Designing a minibinder against the ribonuclease VapC

A binder at this site on bacterial VapC has to cover greasy side chains while accommodating the charges around them. The target's helices present L13, L27, L28 and V71 among acids such as D18, E21, E66 and D67 and the arginines R22, R24 and R60, and burying a charge without a partner is costly.

Target sequence: MIVVDASVLANALADDSDDGERARARLLSENRLVAPELIDVEVASVFRRRWLAGDLDEERLALAIEDLAAVGIERMPMRQLMSRVIDLRRNVTPYDAVYVALAEVLGCSLLTADQRLALAPGPRCEIEALTSRR

Starting binder, 91 residues: DDEETEDSEEFIEALLEKAEDDEYLQDILEYIRKKLKESKGDPERLKYLRRMLRAIWLYLMMRRNGGGYYAYRRRRRRRRRRRRRRRRRRR

In silico complex, binder last:
Amino acid sequence: MIVVDASVLANALADDSDDGERARARLLSENRLVAPELIDVEVASVFRRRWLAGDLDEERLALAIEDLAAVGIERMPMRQLMSRVIDLRRNVTPYDAVYVALAEVLGCSLLTADQRLALAPGPRCEIEALTSRR
Amino acid sequence: DDEETEDSEEFIEALLEKAEDDEYLQDILEYIRKKLKESKGDPERLKYLRRMLRAIWLYLMMRRNGGGYYAYRRRRRRRRRRRRRRRRRRR
């Protein structure tokens, strides 16, 4: 079981390069994938930014959003996490802290493509970074 | 020693491990592995083959969670036809 953030899911769903294949292999190796309900909005935001930059076309974006619903991520409510989210505020944004707090409550790791989050002080869970080789 | 030509190897091995109970899927994955090696210098063919690997990954992810992959594919095709019909009606 692992908590997954939007950076990893966006790569898995919409990236045809090595980054995408690395994300897909890692997600396939886990039997349960969990995320806060915020995940769907955050993935949509990543896809919007890539579309604005010319890195993801309209047809691919629409298909990738549909695949997000199908890939089998368990969505969890965030309301009971908010006290811990605020406690992390010094070093972790609330957008990231909800993933950290969920991983802490579940007693599992957080999977991210963001190395800065993986190195942040404050979290009490293991944070696994999926990064490019170079 | 080119790491880029071997990146799909790690992904294919992960897919084969999850497909160990499906001989037909194993044959497809071995065929794609062969075609990737034969397609060096053909970036459009490599892109197509990598997209096939992603489609197989989605199938395995949905199967693991009891999802109906073929029903999902049919629903997705129907929505694409609806979008095309709406665009024509607006013109």
């Amino acid at each position: 079981m692992i908590v997954v953030d939007a950076s990893v899911l966006a790569n898995a769903l919409a990236d045809d390069s090595d980054d995408g294949e690395r994300a897909r292999a890692r997600l396939l190796s886990e039997n349960r994938l969990v995320a806060p309900e915020l995940i769907d909005v955050e993935v949509a935001s990543v896809f919007r930014r890539r579309w604005l930059a010319g890195d993801l076309d309209e047809e691919r974006l629409a298909l990738a959003i549909e695949d997000l619903a199908a890939v089998g991520i368990e969505r969890m409510p965030m309301r009971q996490l908010m006290s811990r989210v605020i406690d992390l505020r010094r070093n972790v944004t609330p957008y990231d802290a909800v993933y950290v707090a969920l991983a802490e409550v579940l007693g599992c790791s957080l999977l991210t493509a963001d190395q800065r989050l993986a190195l942040a002080p404050g979290p009490r869970c293991e944070i696994e970074a999926l990064t490019s080789r170079r | 020693d080119d790491e880029e030509t071997e990146d799909s190897e790690e992904f294919i091995e992960a897919l084969l491990e999850k497909a160990e109970d499906d001989e037909y899927l194993q044959d497809i994955l071995e065929y794609i592995r062969k075609k990737l090696k034969e397609s060096k210098g053909d970036p459009e063919r490599l892109k197509y083959l990598r997209r096939m690997l992603r489609a197989i990954w989605l199938y395995l992810m949905m199967r693991r969670n009891g999802g109906g992959y073929y029903a999902y594919r049919r629903r997705r095709r129907r929505r694409r036809r609806r979008r095309r019909r709406r665009r024509r009606r607006r013109r």

The structures and binding effects here all come from a prediction model and are presumably reasonable guesses, but none has been measured. Mutations are always in the binder, and each variant is compared with the parent, the best design so far.

We begin with F11L+A14V in the binder's first helix, where F11 lies against target E21, R24 and A25, and A14 only grazes A25 and L28. The variant outperforms the starting design in silico and becomes the parent. Leucine keeps the phenylalanine's partners, while valine settles onto target A25, L28 and S29. The valine plausibly fills space that alanine leaves empty, though the two mutations are not tested apart.

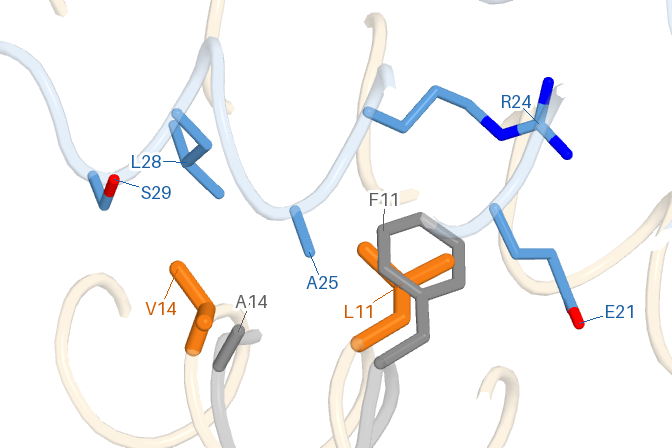
F11L+A14V beside target E21, R24, A25, L28 and S29, with old side chains gray, new ones orange and target residues blue. The close-ups each come from a single predicted structure, whose polar contacts are dashed; a bond that most other predictions lack is treated as absent in the text.

K18N+M62V changes a lysine resting on target L28 and a methionine resting on target A70. The pair is predicted to be very harmful. Valine still reaches A70, but asparagine has no stable partner and the binder shifts. Lysine's long hydrocarbon stem may cover L28 in a way that a short amide cannot.

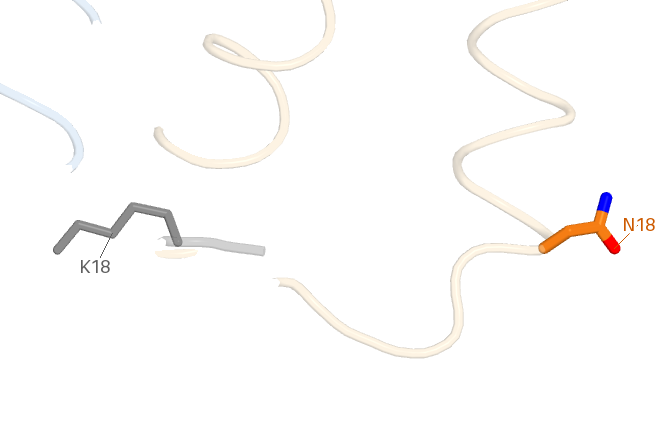
K18N, with the old binder laid onto the new pose.

W57G+N65H alters the third helix. W57 spreads across target A12, L13, R24, L27, L28 and V71 and hydrogen bonds to the R24 backbone, while N65 touches target G72. In silico, the variant falls far below the parent. Glycine scarcely reaches R24 and L28, and the pose moves. Histidine adds hydrogen bonds to the target backbone at L27, E30 and G72, but these probably cannot repay the loss of a large buried ring.

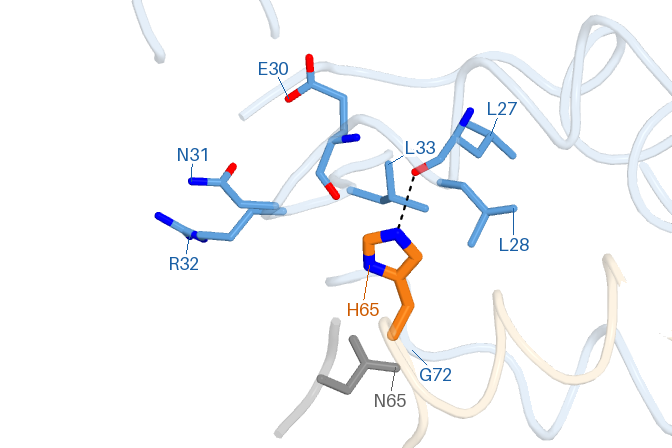
N65H near target L27, E30, N31, L33 and G72, with the old binder laid onto the new pose.

D1E+E3D swaps acids at the binder's N terminus, where neither has a steady hold on the target. The prediction is essentially neutral, and the parent stays. D3 just brushes target D18, and some contacts with target R133 disappear at no evident cost, suggesting that they matter little.

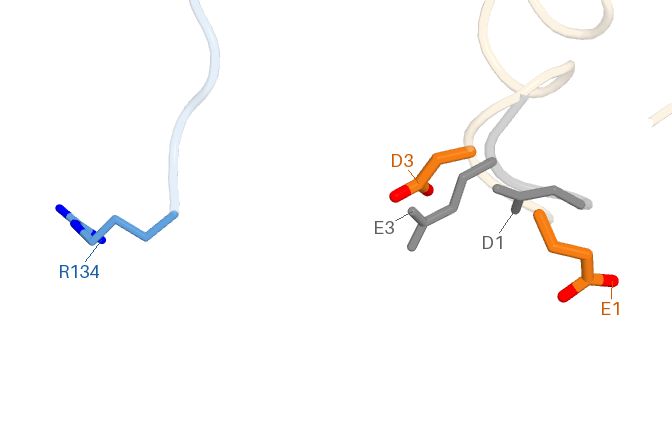
D1E+E3D, with target R134.

E3Q+V14L+K18Y combines the free E3 with V14, which sits on target A25, L28 and S29, and K18, which sits on L28. This variant underperforms badly in silico. None of the new side chains keeps a stable contact. Both larger residues may fit poorly over L28, so extra hydrophobic bulk need not mean better packing.

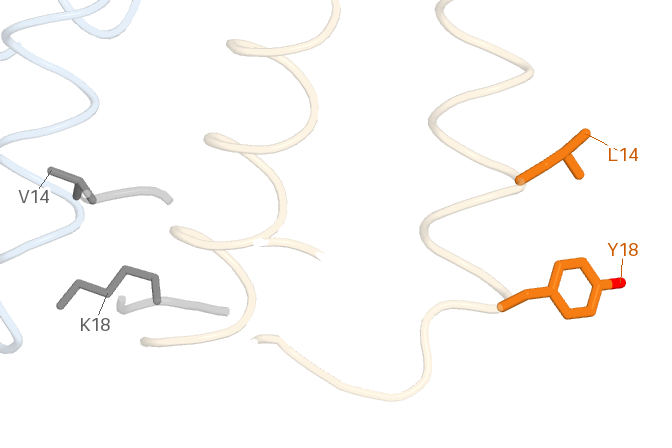
V14L+K18Y, with the old binder laid onto the new pose.

In D1Q+L11M, the aspartate has no partner and the leucine lies on target E21, R24 and A25. The change is predicted to be harmful. Methionine touches the same residues and glutamine touches nothing, so the contacts do not explain the drop.

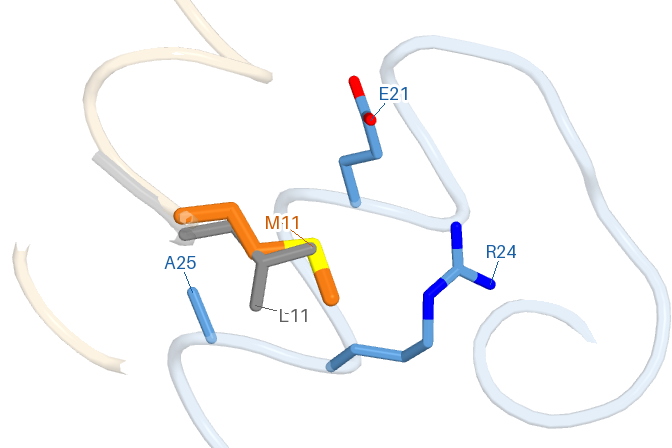
L11M against target E21, R24 and A25.

L58Y+N65H+R76N replaces L58, which leans on target D67, N65, which leans on target G72, and R76, which has no steady contact in this parent. The variant underperforms in silico. Tyrosine and histidine keep their predecessors' partners, and N76 is unengaged. Binder W57 loses target V71, however, hinting that the bulkier residues nearby disturb its seating.

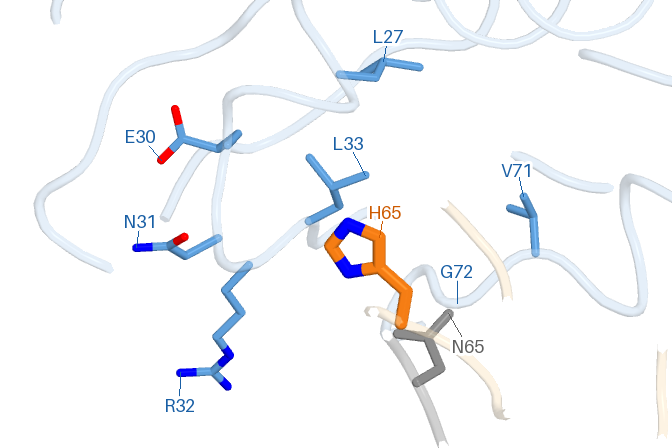
N65H among target L27, E30, N31, L33, V71 and G72.

S8P+R64N+Y72F touches three helices. S8 hydrogen bonds to target E21 through both side chain and backbone, R64 bonds to the target backbone at L28 and E30, and Y72 skims target A70. The model finds the combination very harmful. The pose shifts, P8 merely rests against E21, N64 hardly reaches L28, and F72 is out of contact. Proline has neither a hydroxyl nor a backbone NH to donate, and asparagine lacks arginine's reach, so either loss could be responsible.

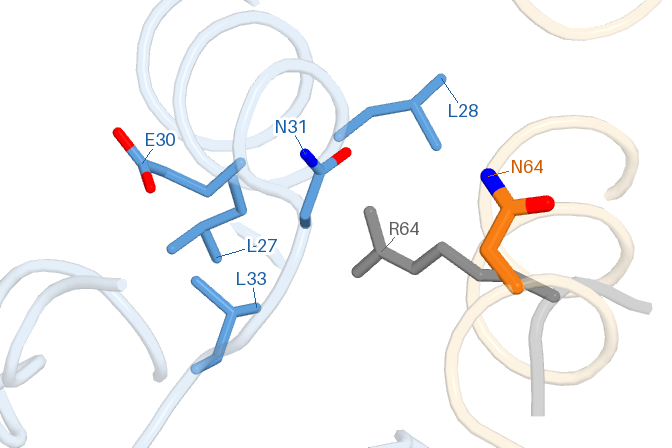
R64N near target L27, L28, E30, N31 and L33.

L53G+R76S changes a leucine that only brushes target E21 and the unengaged R76. The result is far poorer than the parent in silico. Neither replacement contacts the target, and the binder moves. So little direct contact is lost that the cause may be internal: glycine destabilizes helices, and L53 may support the binder's own fold.

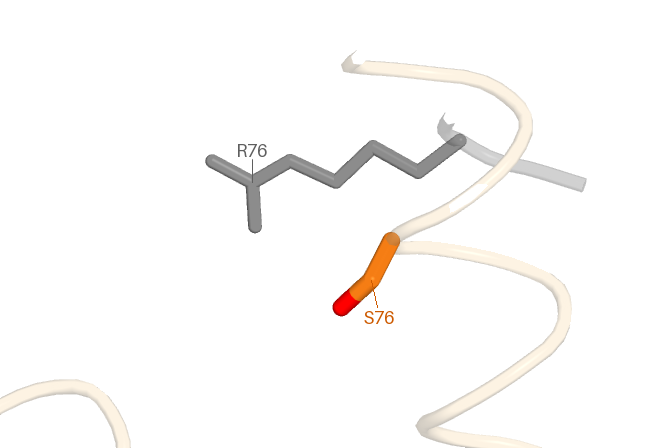
R76S, with the old binder laid onto the new pose.

E10V+L53A pairs a different substitution of that leucine, at the fringe of target E21, with removal of the salt bridge from E10 to target R133. A large loss of binding is predicted. Both new residues are out of contact and the pose shifts. Alanine suits helices, so if position 53 is responsible, the missing bulk probably matters. The valine could also contribute.

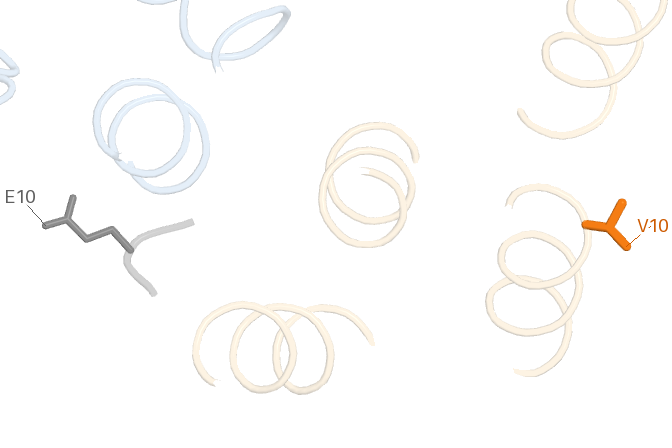
E10V, with the old binder laid onto the new pose.

S8K+L11D puts charges in place of the serine bonded to target E21 and the leucine lying on E21, R24 and A25. The variant underperforms by a wide margin in silico. Neither residue finds a stable partner, and the binder is displaced. Lysine might have paired with E21 and aspartate with R24, but this patch seems to need a short hydrogen bond donor and a nonpolar cover.

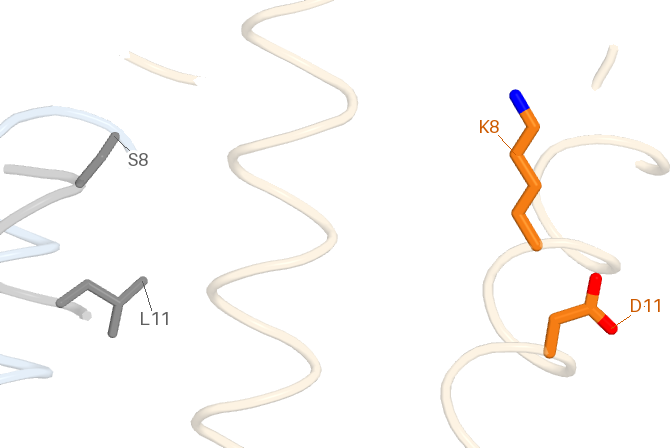
S8K+L11D, with the old binder laid onto the new pose.

D1I+L11Y+Y72E again varies the free D1 and the leucine over target E21, R24 and A25, along with the tyrosine skimming target A70. It is predicted to be strongly harmful. Y11 keeps the leucine's partners and adds a hydrogen bond to R24, while I1 and E72 make no steady contact. Glutamate may be unwelcome near target E66 and D67, or the tyrosine may crowd its site; the variant cannot separate these explanations.

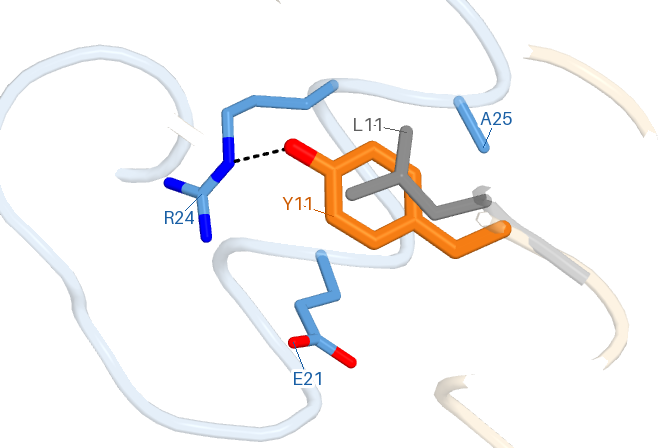
L11Y against target E21, R24 and A25.

V14L+R64G+N65H replaces the valine on target A25, L28 and S29, the arginine bonded to the L28 and E30 backbone, and the asparagine on G72. In silico, it does much worse than the parent. Leucine retains only A25, glycine makes no contact, and the pose shifts. Histidine keeps G72 and bonds to the E30 backbone, but that apparently cannot offset the lost grip around L28.

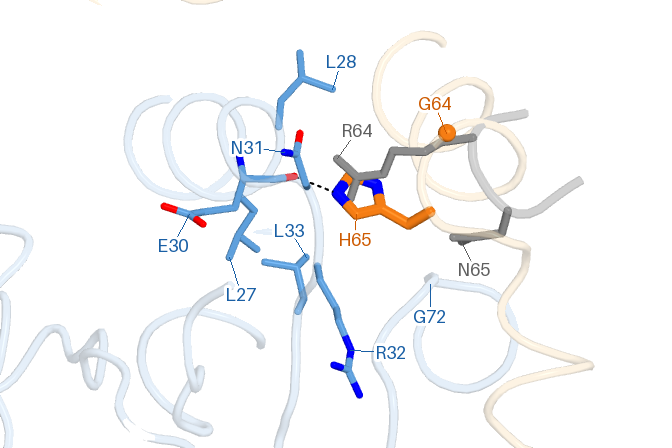
R64G+N65H near target L27, L28, E30, N31, L33 and G72.

D7A+M62V+R80E spans the interface. D7 forms salt bridges with target R22 and R133 but also sits close to the like charge of target D18. M62 rests on target A70, and R80 has no steady partner. The combination is predicted to be helpful and becomes the new parent. A7 packs on D18 and R22, V62 keeps A70, and E80 grazes target L63. Elsewhere, binder M61 gains target V71 and binder R79 pairs with target E66, while the R133 salt bridges go. Relief of repulsion from D18 is a plausible cause, though no mutation is isolated. Since M62V is tolerated here, K18N looks the likelier cause of the earlier drop with K18N+M62V.

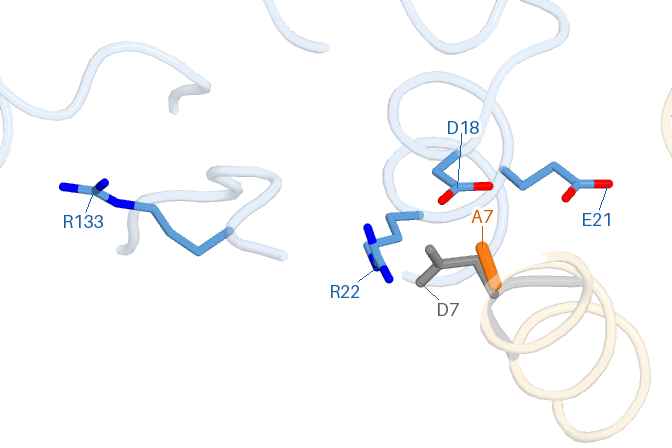
D7A with target D18, E21, R22 and R133.

E6P+K18N+D27A changes E6, which brushes target R22, K18, which covers target L28, and the binder's D27, which has no stable contact. It underperforms the new parent severely in silico. None of the replacements engages the target, and binder A7 and S8 lose contacts as well. Proline may distort the first helix, and asparagine again gives up the contact with L28.

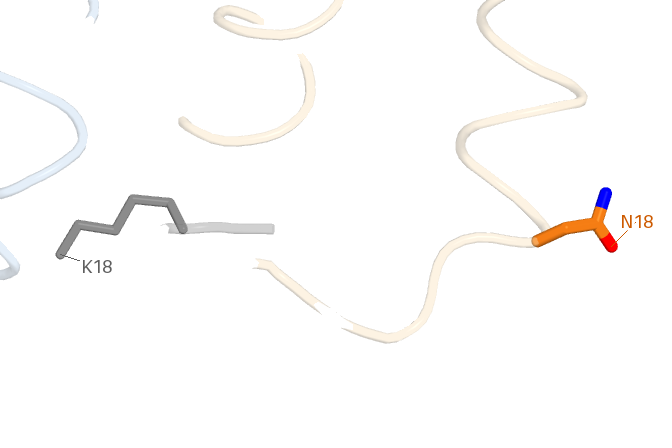
K18N, with the old binder laid onto the new pose.

R54N+W57L+Y72K replaces R54, which pairs with target D16 and lies on R24, W57, which covers the hydrophobic patch from target A12 to V71, and Y72, which in this parent bonds to target D67 and rests on A70. The predicted harm is large. The model cannot place the binder with confidence, so no new contacts can be read. Leucine is probably too small to stand in for tryptophan, but the other substitutions may share the blame.

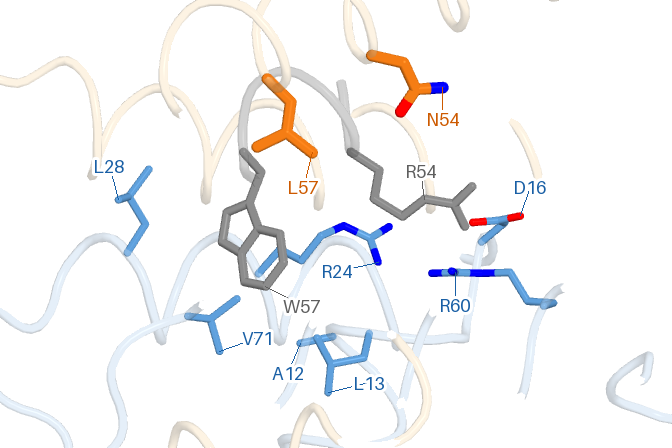
R54N+W57L laid onto the parent's pose, near target A12, L13, D16, R24, L28, R60 and V71.

The best design overall carries F11L+A14V and D7A+M62V+R80E. It outperforms the start in silico, and its interface is predicted with confidence.

Final binder sequence: DDEETEASEELIEVLLEKAEDDEYLQDILEYIRKKLKESKGDPERLKYLRRMLRAIWLYLMVRRNGGGYYAYRRRRRRRERRRRRRRRRRR

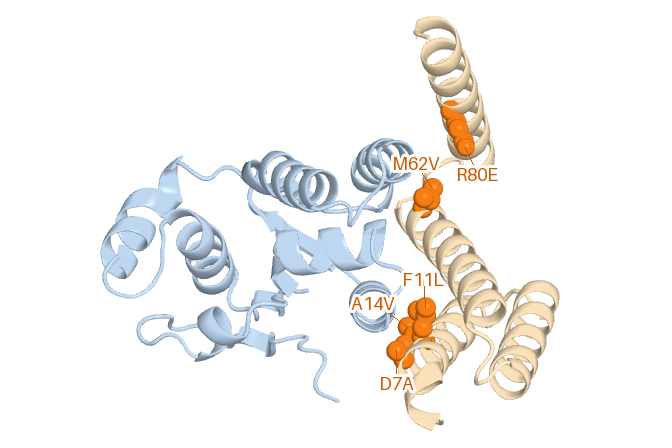
The final complex, with the target pale blue, the binder pale orange and side chains that differ from the start as orange spheres.

The predictions favor a hydrophobic center built on binder W57, with L15, L60 and M61 helping to cover target L28. Along the first helix they favor closely fitted side chains: a small neutral residue at 7, serine at 8 to bond with target E21, leucine at 11, valine at 14 and the long stem of lysine at 18. Around this center, the modelled interface uses binder R50 and R54 against target D18, E21 and D16, R64 against the backbone near L28, Y72 against D67, and the fourth helix's arginines against E59, E66 and D67.

Because the mutations come in groups, the cautions are inferences. The predictions argue against shrinking binder W57, R64 or the mostly noncontacting L53, enlarging V14, placing charge at 8 or 11, and putting proline or glycine into the helices. Histidine at 65 appears only in variants that underperform, even when it adds hydrogen bonds, and salt bridges to target R133 seem dispensable. What the model favors most consistently is a snug cover over the surface around target L28, with complementary charges at its rim.